The target is an ETS domain-containing protein from Protostomia, possibly just one domain of it.

Target sequence: IDVNISLWQFLLELLMSETRKDLLDWTDAKGEFKLIKAEEVAKLWGIRKNKPKMNYDKLSRALRYYYDRNIMKKVPGKKFSYQFVN

Starting nanobody, numbered sequentially along the chain: QVQLQESGGGLVQAGGSLRLSCAASGGTGTLYASGWFRQAPGKEREFVAASIASTGITYYADSVRGRFTISRDNAKNTVYLEMNSLKPEDTAVYYCAAIYEIPTPGGYTQVIMFWGQGTQVTVSS

This is the structural model for those sequences.
């Protein structure tokens, strides 16, 4: 697996594979997903990037950079919920 | 910009087959992935299948693995869902979705997920 994968590609890979629906899954809204166990998702991301100190605080900061780039947005009023821009 | 149009839905008896099509038109950018979701009455929308454009790797929900096949015709900008051994629980509106990478003048790439309007599949017992 390519260690140069971006965070949005990694999250999409997990969502499409459906191997960890206990950690993250799509919701009812188009392109929206929830990090059900956000720290565990961050741990998996850290393993994938060889960054053992990865945590949700750092992952969420990375996701905030996507807002300005029209890749993802935070879903207002829903905890740990994000949406691919459409 | 990019518009997705599903077709091929309809009424079929259990055990039958259907092929859904999703044609992409308009817009710019590079397709990253395309796939299918479905939503039955009174149920949450669920993932069905997807493919990665550059590698051809495919993904399937456990409920459809072995029965459904996703494929793509790049010349027609069309993704297909071949549905075999259909069951009444496959009854749903099926939605096509596609993720495009769109370069911007500012030197970064947008990632946009586009959706079709849906096509009804009804499987009678």
């Amino acid at each position: 697996i390519d260690v140069n994968i971006s965070l949005w590609q990694f999250l999409l890979e997990l969502l499409m594979s459906e191997t960890r629906k206990d950690l993250l899954d799509w919701t009812d809204a188009k392109g929206e997903f929830k990090l059900i166990k956000a720290e565990e998702v961050a741990k998996l991301w850290g393993i994938r990037k060889n960054k053992p100190k990865m945590n949700y605080d750092k992952l969420s900061r990375a996701l905030r950079y996507y807002y300005d780039r029209n890749i993802m947005k935070k879903v207002p009023g829903k905890k740990f919920s994000y949406q691919f821009v459409n | 910009q990019v518009q997705l149009q599903e077709s091929g839905g309809g009424l079929v008896q259990a055990g039958g087959s259907l092929r859904l099509s999703c044609a992409a038109s308009g817009g710019t950018g590079t397709l990253y992935a395309s796939g299918w979701f479905r939503q039955a009455p009174g149920k949450e929308r669920e993932f069905v299948a997807a493919s990665i454009a550059s590698t051809g790797i495919t993904y399937y929900a456990d409920s459809v693995r072995g029965r459904f096949t996703i494929s793509r015709d790049n010349a027609k900008n069309t993704v297909y869902l071949e549905m075999n051994s259909l069951k009444p629980e496959d009854t749903a509106v099926y939605y096509c979705a596609a993720i495009y990478e769109i370069p911007t003048p500012g030197g970064y790439t947008q990632v946009i997920m586009f959706w079709g309007q849906g096509t009804q599949v009804t499987v009678s017992s």

Every structure and outcome here is computed rather than measured, with each effect drawn from a comparison of predicted interfaces.

## Step 1: Q110Y

Q: True or false: relative to the starting design, Q110Y is predicted to favor binding.

A: False; predicted binding weakens. The binder's Q110, in CDR3, rests against target N70. Tyrosine keeps that contact and also reaches R69, so the contacts don't explain the loss.

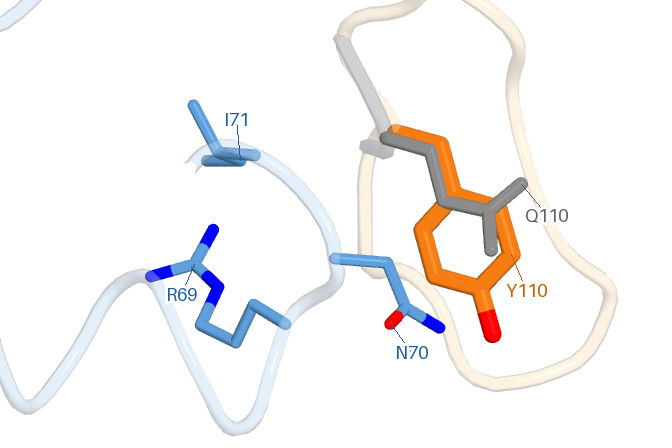
Q110Y beside target R69, N70 and I71, with the old side chain gray, the new one orange and the target's residues blue. Here and below, any dashes link polar atoms that lie close in one sampled model; the text goes by what most predictions agree on, which may be fewer bonds.

## Step 2: Y32L

Q: Does Y32L leave predicted binding unchanged?

A: No, it drops sharply. In CDR1, Y32 lies against W8, Q9 and L12 on a target helix. With leucine the complex cannot be modelled reliably, which suggests that hydrophobicity alone is no substitute for the ring's shape.

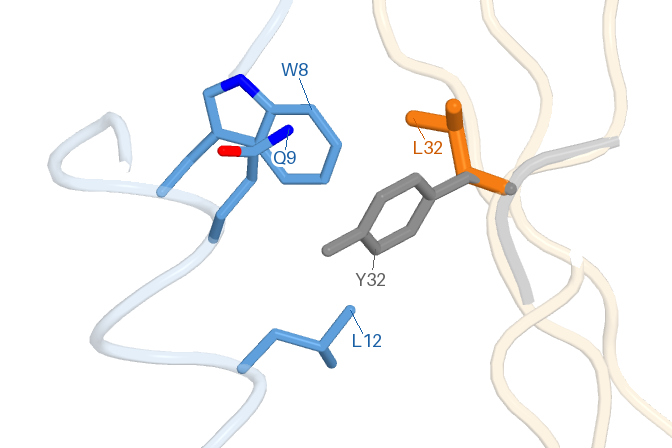
Y32L laid onto the earlier design's pose, with target W8, Q9 and L12.

## Step 3: Q110E

Q: How does Q110E alter predicted recognition of the target?

A: Recognition improves, and this design becomes the incumbent, the best so far. Glutamate still touches target N70 and now hydrogen-bonds to it, while the binder's I112 also gains contact with N70. A better fit along this target loop may be responsible, though the hydrogen bond need not be the cause.

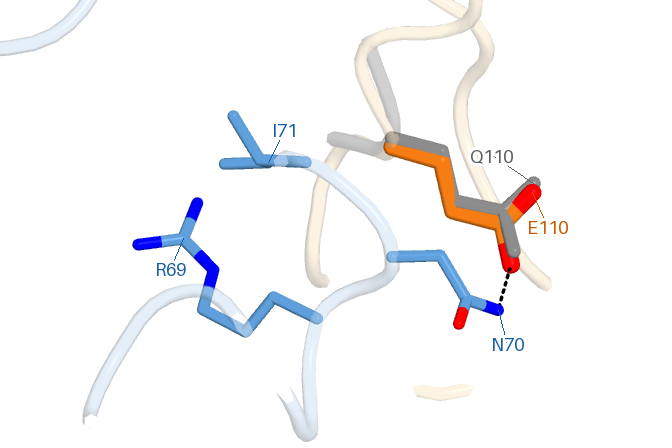
Q110E with target R69, N70 and I71.

## Step 4: A50G

Q: True or false: relative to the incumbent, A50G is predicted to favor binding.

A: True, and the incumbent now carries A50G + Q110E. The methyl group of A50, in CDR2, sits against target M16, whereas glycine hardly reaches it. Extra room or backbone freedom might help, but the contacts don't account for the gain.

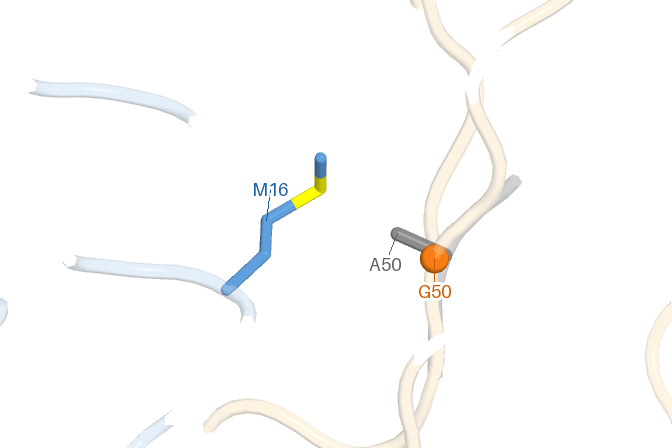
A50G with target M16.

## Step 5: Y108R

Q: Does Y108R leave predicted binding unchanged?

A: Yes, more or less, so the incumbent stays. Y108 in CDR3 leans on target R69. Arginine preserves the contact while bringing two positive charges together, which this site appears to tolerate.

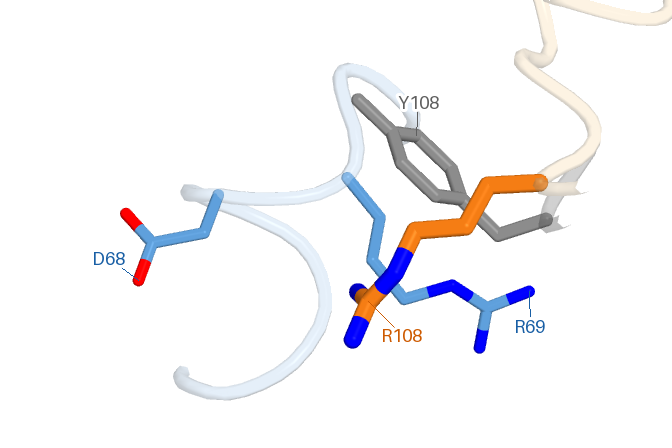
Y108R with target D68 and R69.

## Step 6: S51F

Q: How does S51F alter predicted recognition?

A: It hardly changes, and serine is kept. This CDR2 position only grazes target M16, even with a much larger side chain, so the ring probably has little to offer the interface.

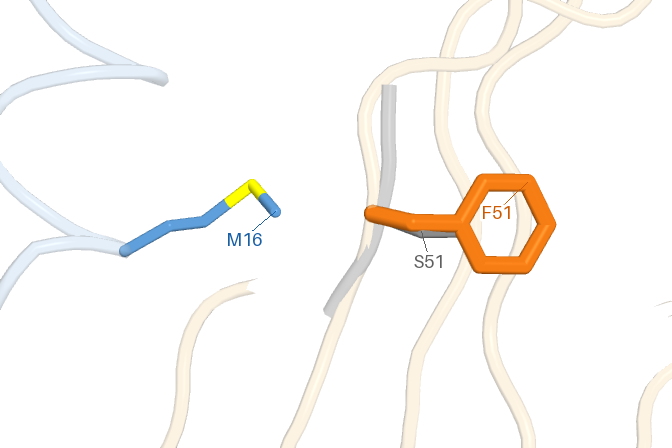
S51F with target M16.

## Step 7: E110I

Q: True or false: relative to the incumbent, E110I is predicted to favor binding.

A: False; predicted binding declines. Isoleucine touches target N70, but its side chain cannot hydrogen-bond. The incumbent's backbone hydrogen bond from V111 to N70 also disappears, although binder I52 picks up target E13. A side chain that branches close to the backbone may unsettle this stretch of CDR3.

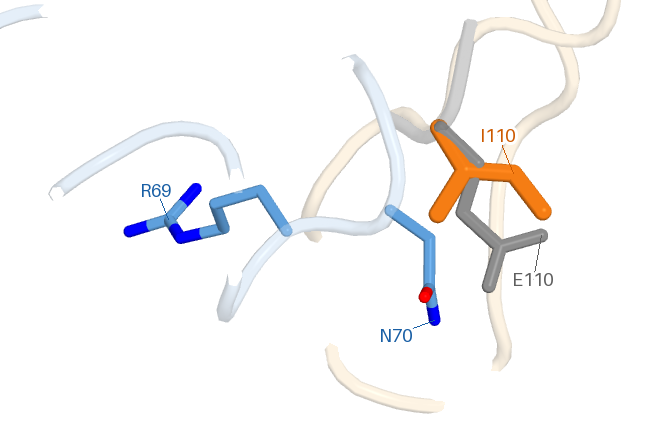
E110I with target R69 and N70.

## Step 8: Y108W

Q: Does Y108W leave predicted binding unchanged?

A: Yes, essentially, and the swap is not adopted. Tryptophan rests on target R69 as tyrosine does. With arginine also tolerated, binder position 108 seems undemanding among large side chains.

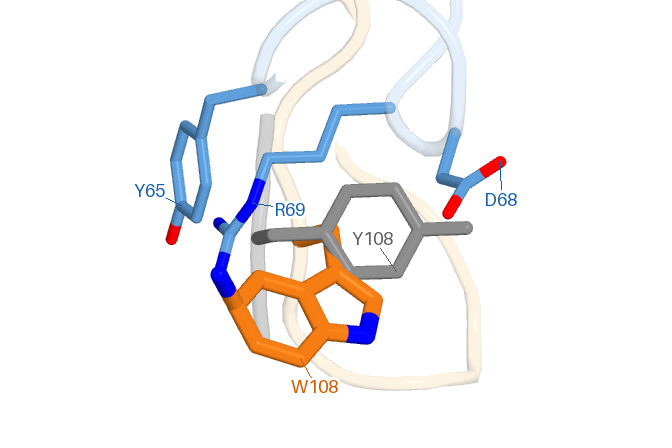
Y108W with target Y65, D68 and R69.

## Step 9: Y59L

Q: How does Y59L alter predicted recognition?

A: It becomes much worse. Y59 in CDR2 covers target M16 and S17, while leucine reaches only M16. Elsewhere, framework Q39 loses its hydrogen bond to target D28, and the binder's E44 comes close to that like-charged residue. The ring's broad face is probably what leucine fails to replace.

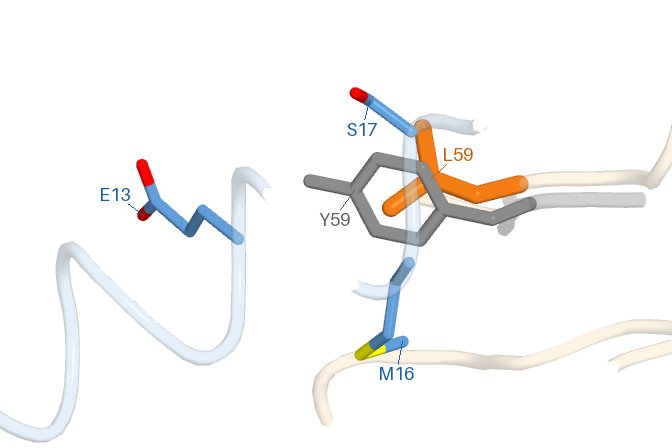
Y59L with target E13, M16 and S17.

## Step 10: I99K

Q: True or false: relative to the incumbent, I99K is predicted to favor binding.

A: False; the prediction is far worse, with no dependable binding pose. I99 in CDR3 nestles against target W8, L12 and F84. Placing a charge among those hydrophobic side chains is likely to be costly.

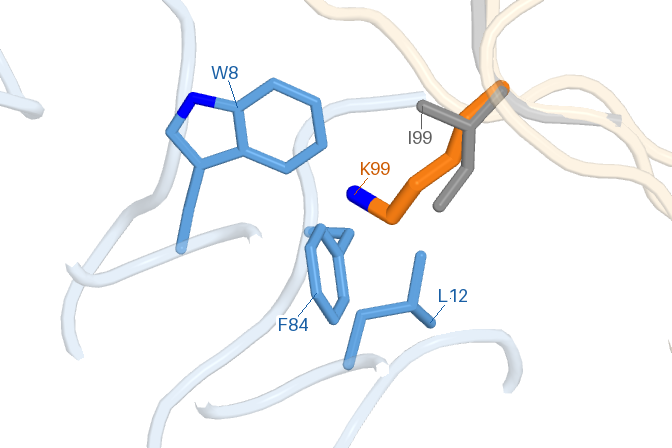
I99K laid onto the earlier design's pose, with target W8, L12 and F84.

## Step 11: Y59F

Q: Does Y59F leave predicted binding unchanged?

A: Yes, roughly, so tyrosine stays. Phenylalanine lacks the hydroxyl but still spans target M16 and S17. Set beside the leucine result, this points to the ring as the useful part.

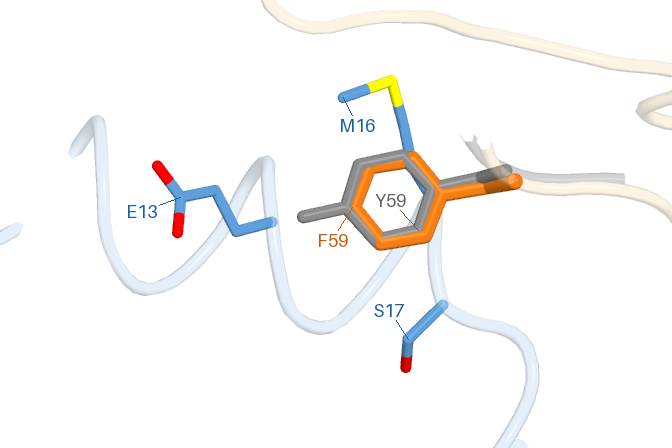
Y59F with target E13, M16 and S17.

## Step 12: E110M

Q: How does E110M alter predicted recognition?

A: It stays about level, and glutamate is retained. Methionine touches target N70 without the side-chain hydrogen bond, so that bond looks dispensable. Unlike isoleucine, it preserves the backbone bond from binder V111. The binder's Q39 again releases target D28 as E44 approaches it, suggesting that this shift alone doesn't explain the Y59L result.

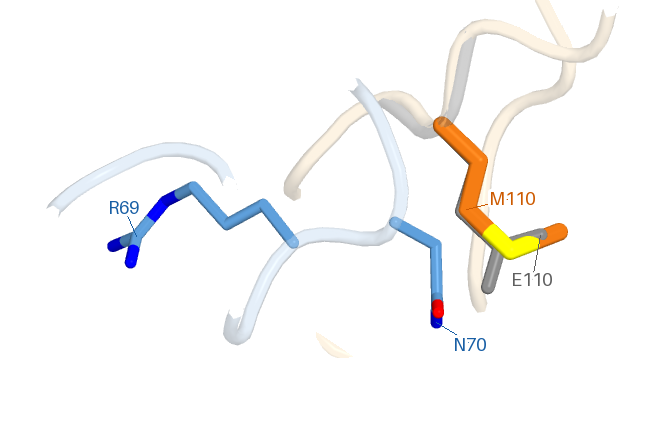
E110M with target R69 and N70.

## Step 13: Y32W

Q: True or false: relative to the incumbent, Y32W is predicted to favor binding.

A: False; predicted binding falls steeply. Tryptophan keeps target W8 but trades Q9 and L12 for F84. The binder's I52, I99 and Y108 also lose touch with target M16, F84 and R69, respectively. The larger ring seems to disturb how the whole binder sits.

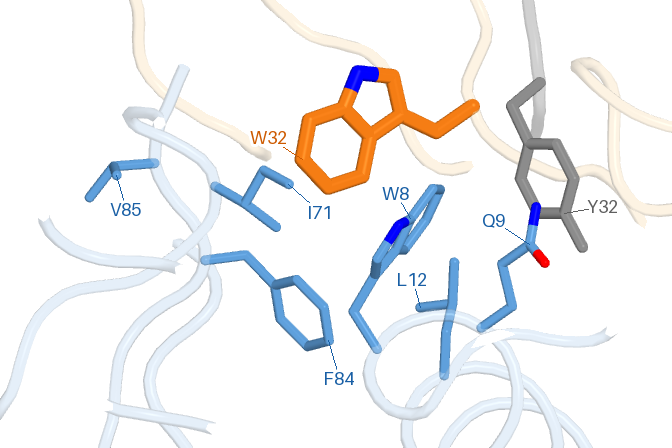
Y32W with target W8, Q9, L12, I71, F84 and V85.

## Step 14: V111W

Q: Does V111W leave predicted binding unchanged?

A: No, it goes down a long way. V111 in CDR3 fits against target W8 and I71. Tryptophan touches both but loses the backbone hydrogen bond to N70, and binder E101, Y108 and I112 come away from target W8, R69 and V85. Its bulk probably pries the loop outward.

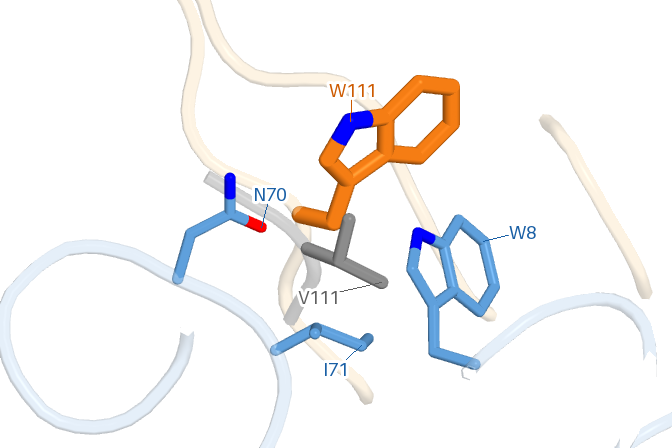
V111W with target W8, N70 and I71.

## Step 15: Y59P

Q: How does Y59P alter predicted recognition?

A: It worsens greatly. Like leucine, proline keeps target M16 and gives up S17, with the same changes around target D28. The missing aromatic ring is the likely common cause, and proline may also strain the backbone.

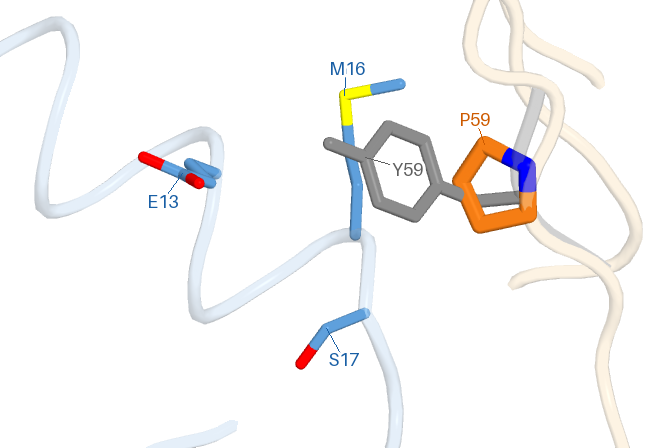
Y59P with target E13, M16 and S17.

## Step 16: I99V

Q: True or false: relative to the incumbent, I99V is predicted to favor binding.

A: False; predicted binding is about the same, and isoleucine stays. The shorter valine holds target W8 and L12 but misses F84, while binder I52 gains target E13. Staying hydrophobic seems to matter more here than reaching F84.

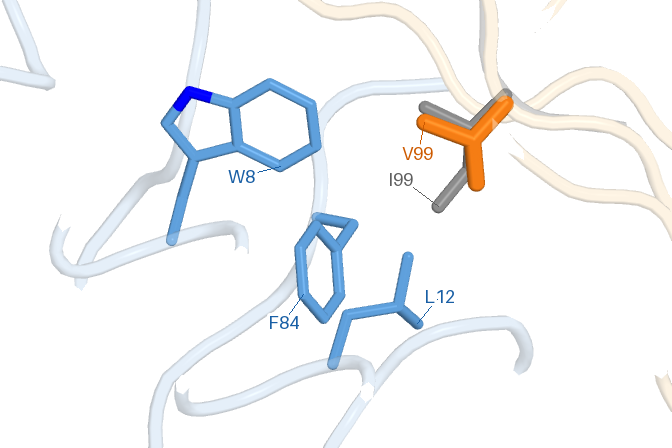
I99V with target W8, L12 and F84.

## Step 17: V111F

Q: Does V111F leave predicted binding unchanged?

A: No, it falls heavily. Phenylalanine still meets target W8 and I71, but the backbone hydrogen bond to N70 breaks and binder E101 leaves W8. The echo of V111W suggests there is too little room for an aromatic ring.

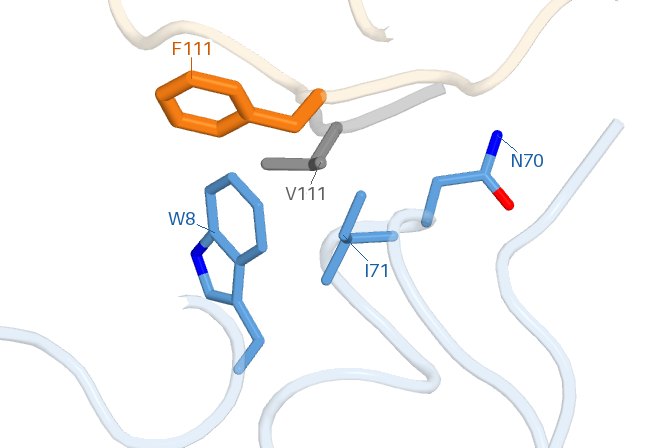
V111F with target W8, N70 and I71.

## Step 18: I112A

Q: How does I112A alter predicted recognition?

A: Recognition worsens, so the incumbent stands. I112 in CDR3 presses against target V85, which alanine scarcely reaches, and the neighboring V111 loses its backbone bond to target N70. Isoleucine's bulk may help hold the loop in place.

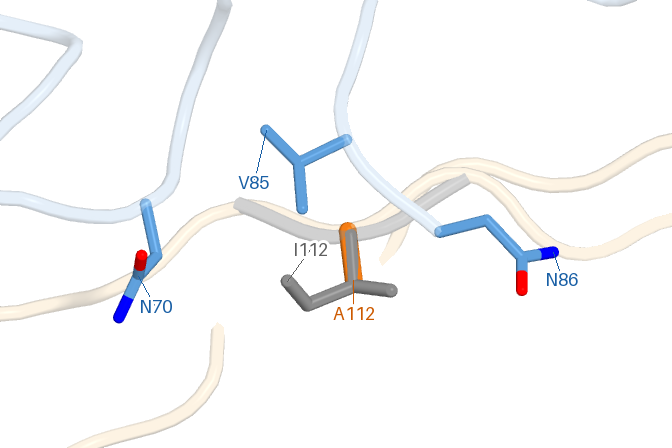
I112A with target N70, V85 and N86.

## What the target wants

The best design is A50G + Q110E, with a confidently modelled interface and much better predicted binding than the start.

Final sequence: QVQLQESGGGLVQAGGSLRLSCAASGGTGTLYASGWFRQAPGKEREFVAGSIASTGITYYADSVRGRFTISRDNAKNTVYLEMNSLKPEDTAVYYCAAIYEIPTPGGYTEVIMFWGQGTQVTVSS

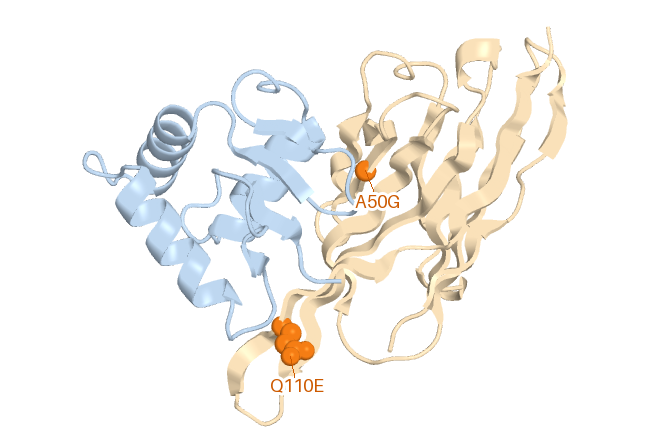
The final complex, with the target pale blue, the binder pale orange and the side chains that differ from the start as orange spheres.

The predictions favor a close hydrophobic fit around target W8, L12 and I71: tyrosine at binder position 32, isoleucine or valine at 99, and valine at 111. Near target M16 and S17, they favor tyrosine or phenylalanine at binder position 59 and glycine over alanine at 50. Glutamate or methionine at 110 suits target N70, and isoleucine at 112 suits target V85. Binder positions 51 and 108 accept the swaps tried.

The modelled interface also includes the binder's M113 backbone pairing with target V85, and framework contacts from F37, F47, Q39, R45 and W115 to the target stretch from W26 to K30, though none of these binder residues is swapped here.

The predictions argue against leucine or tryptophan at binder position 32, losing the ring at 59, lysine at 99, tyrosine or isoleucine at 110, aromatic bulk at 111, and trimming 112 to alanine.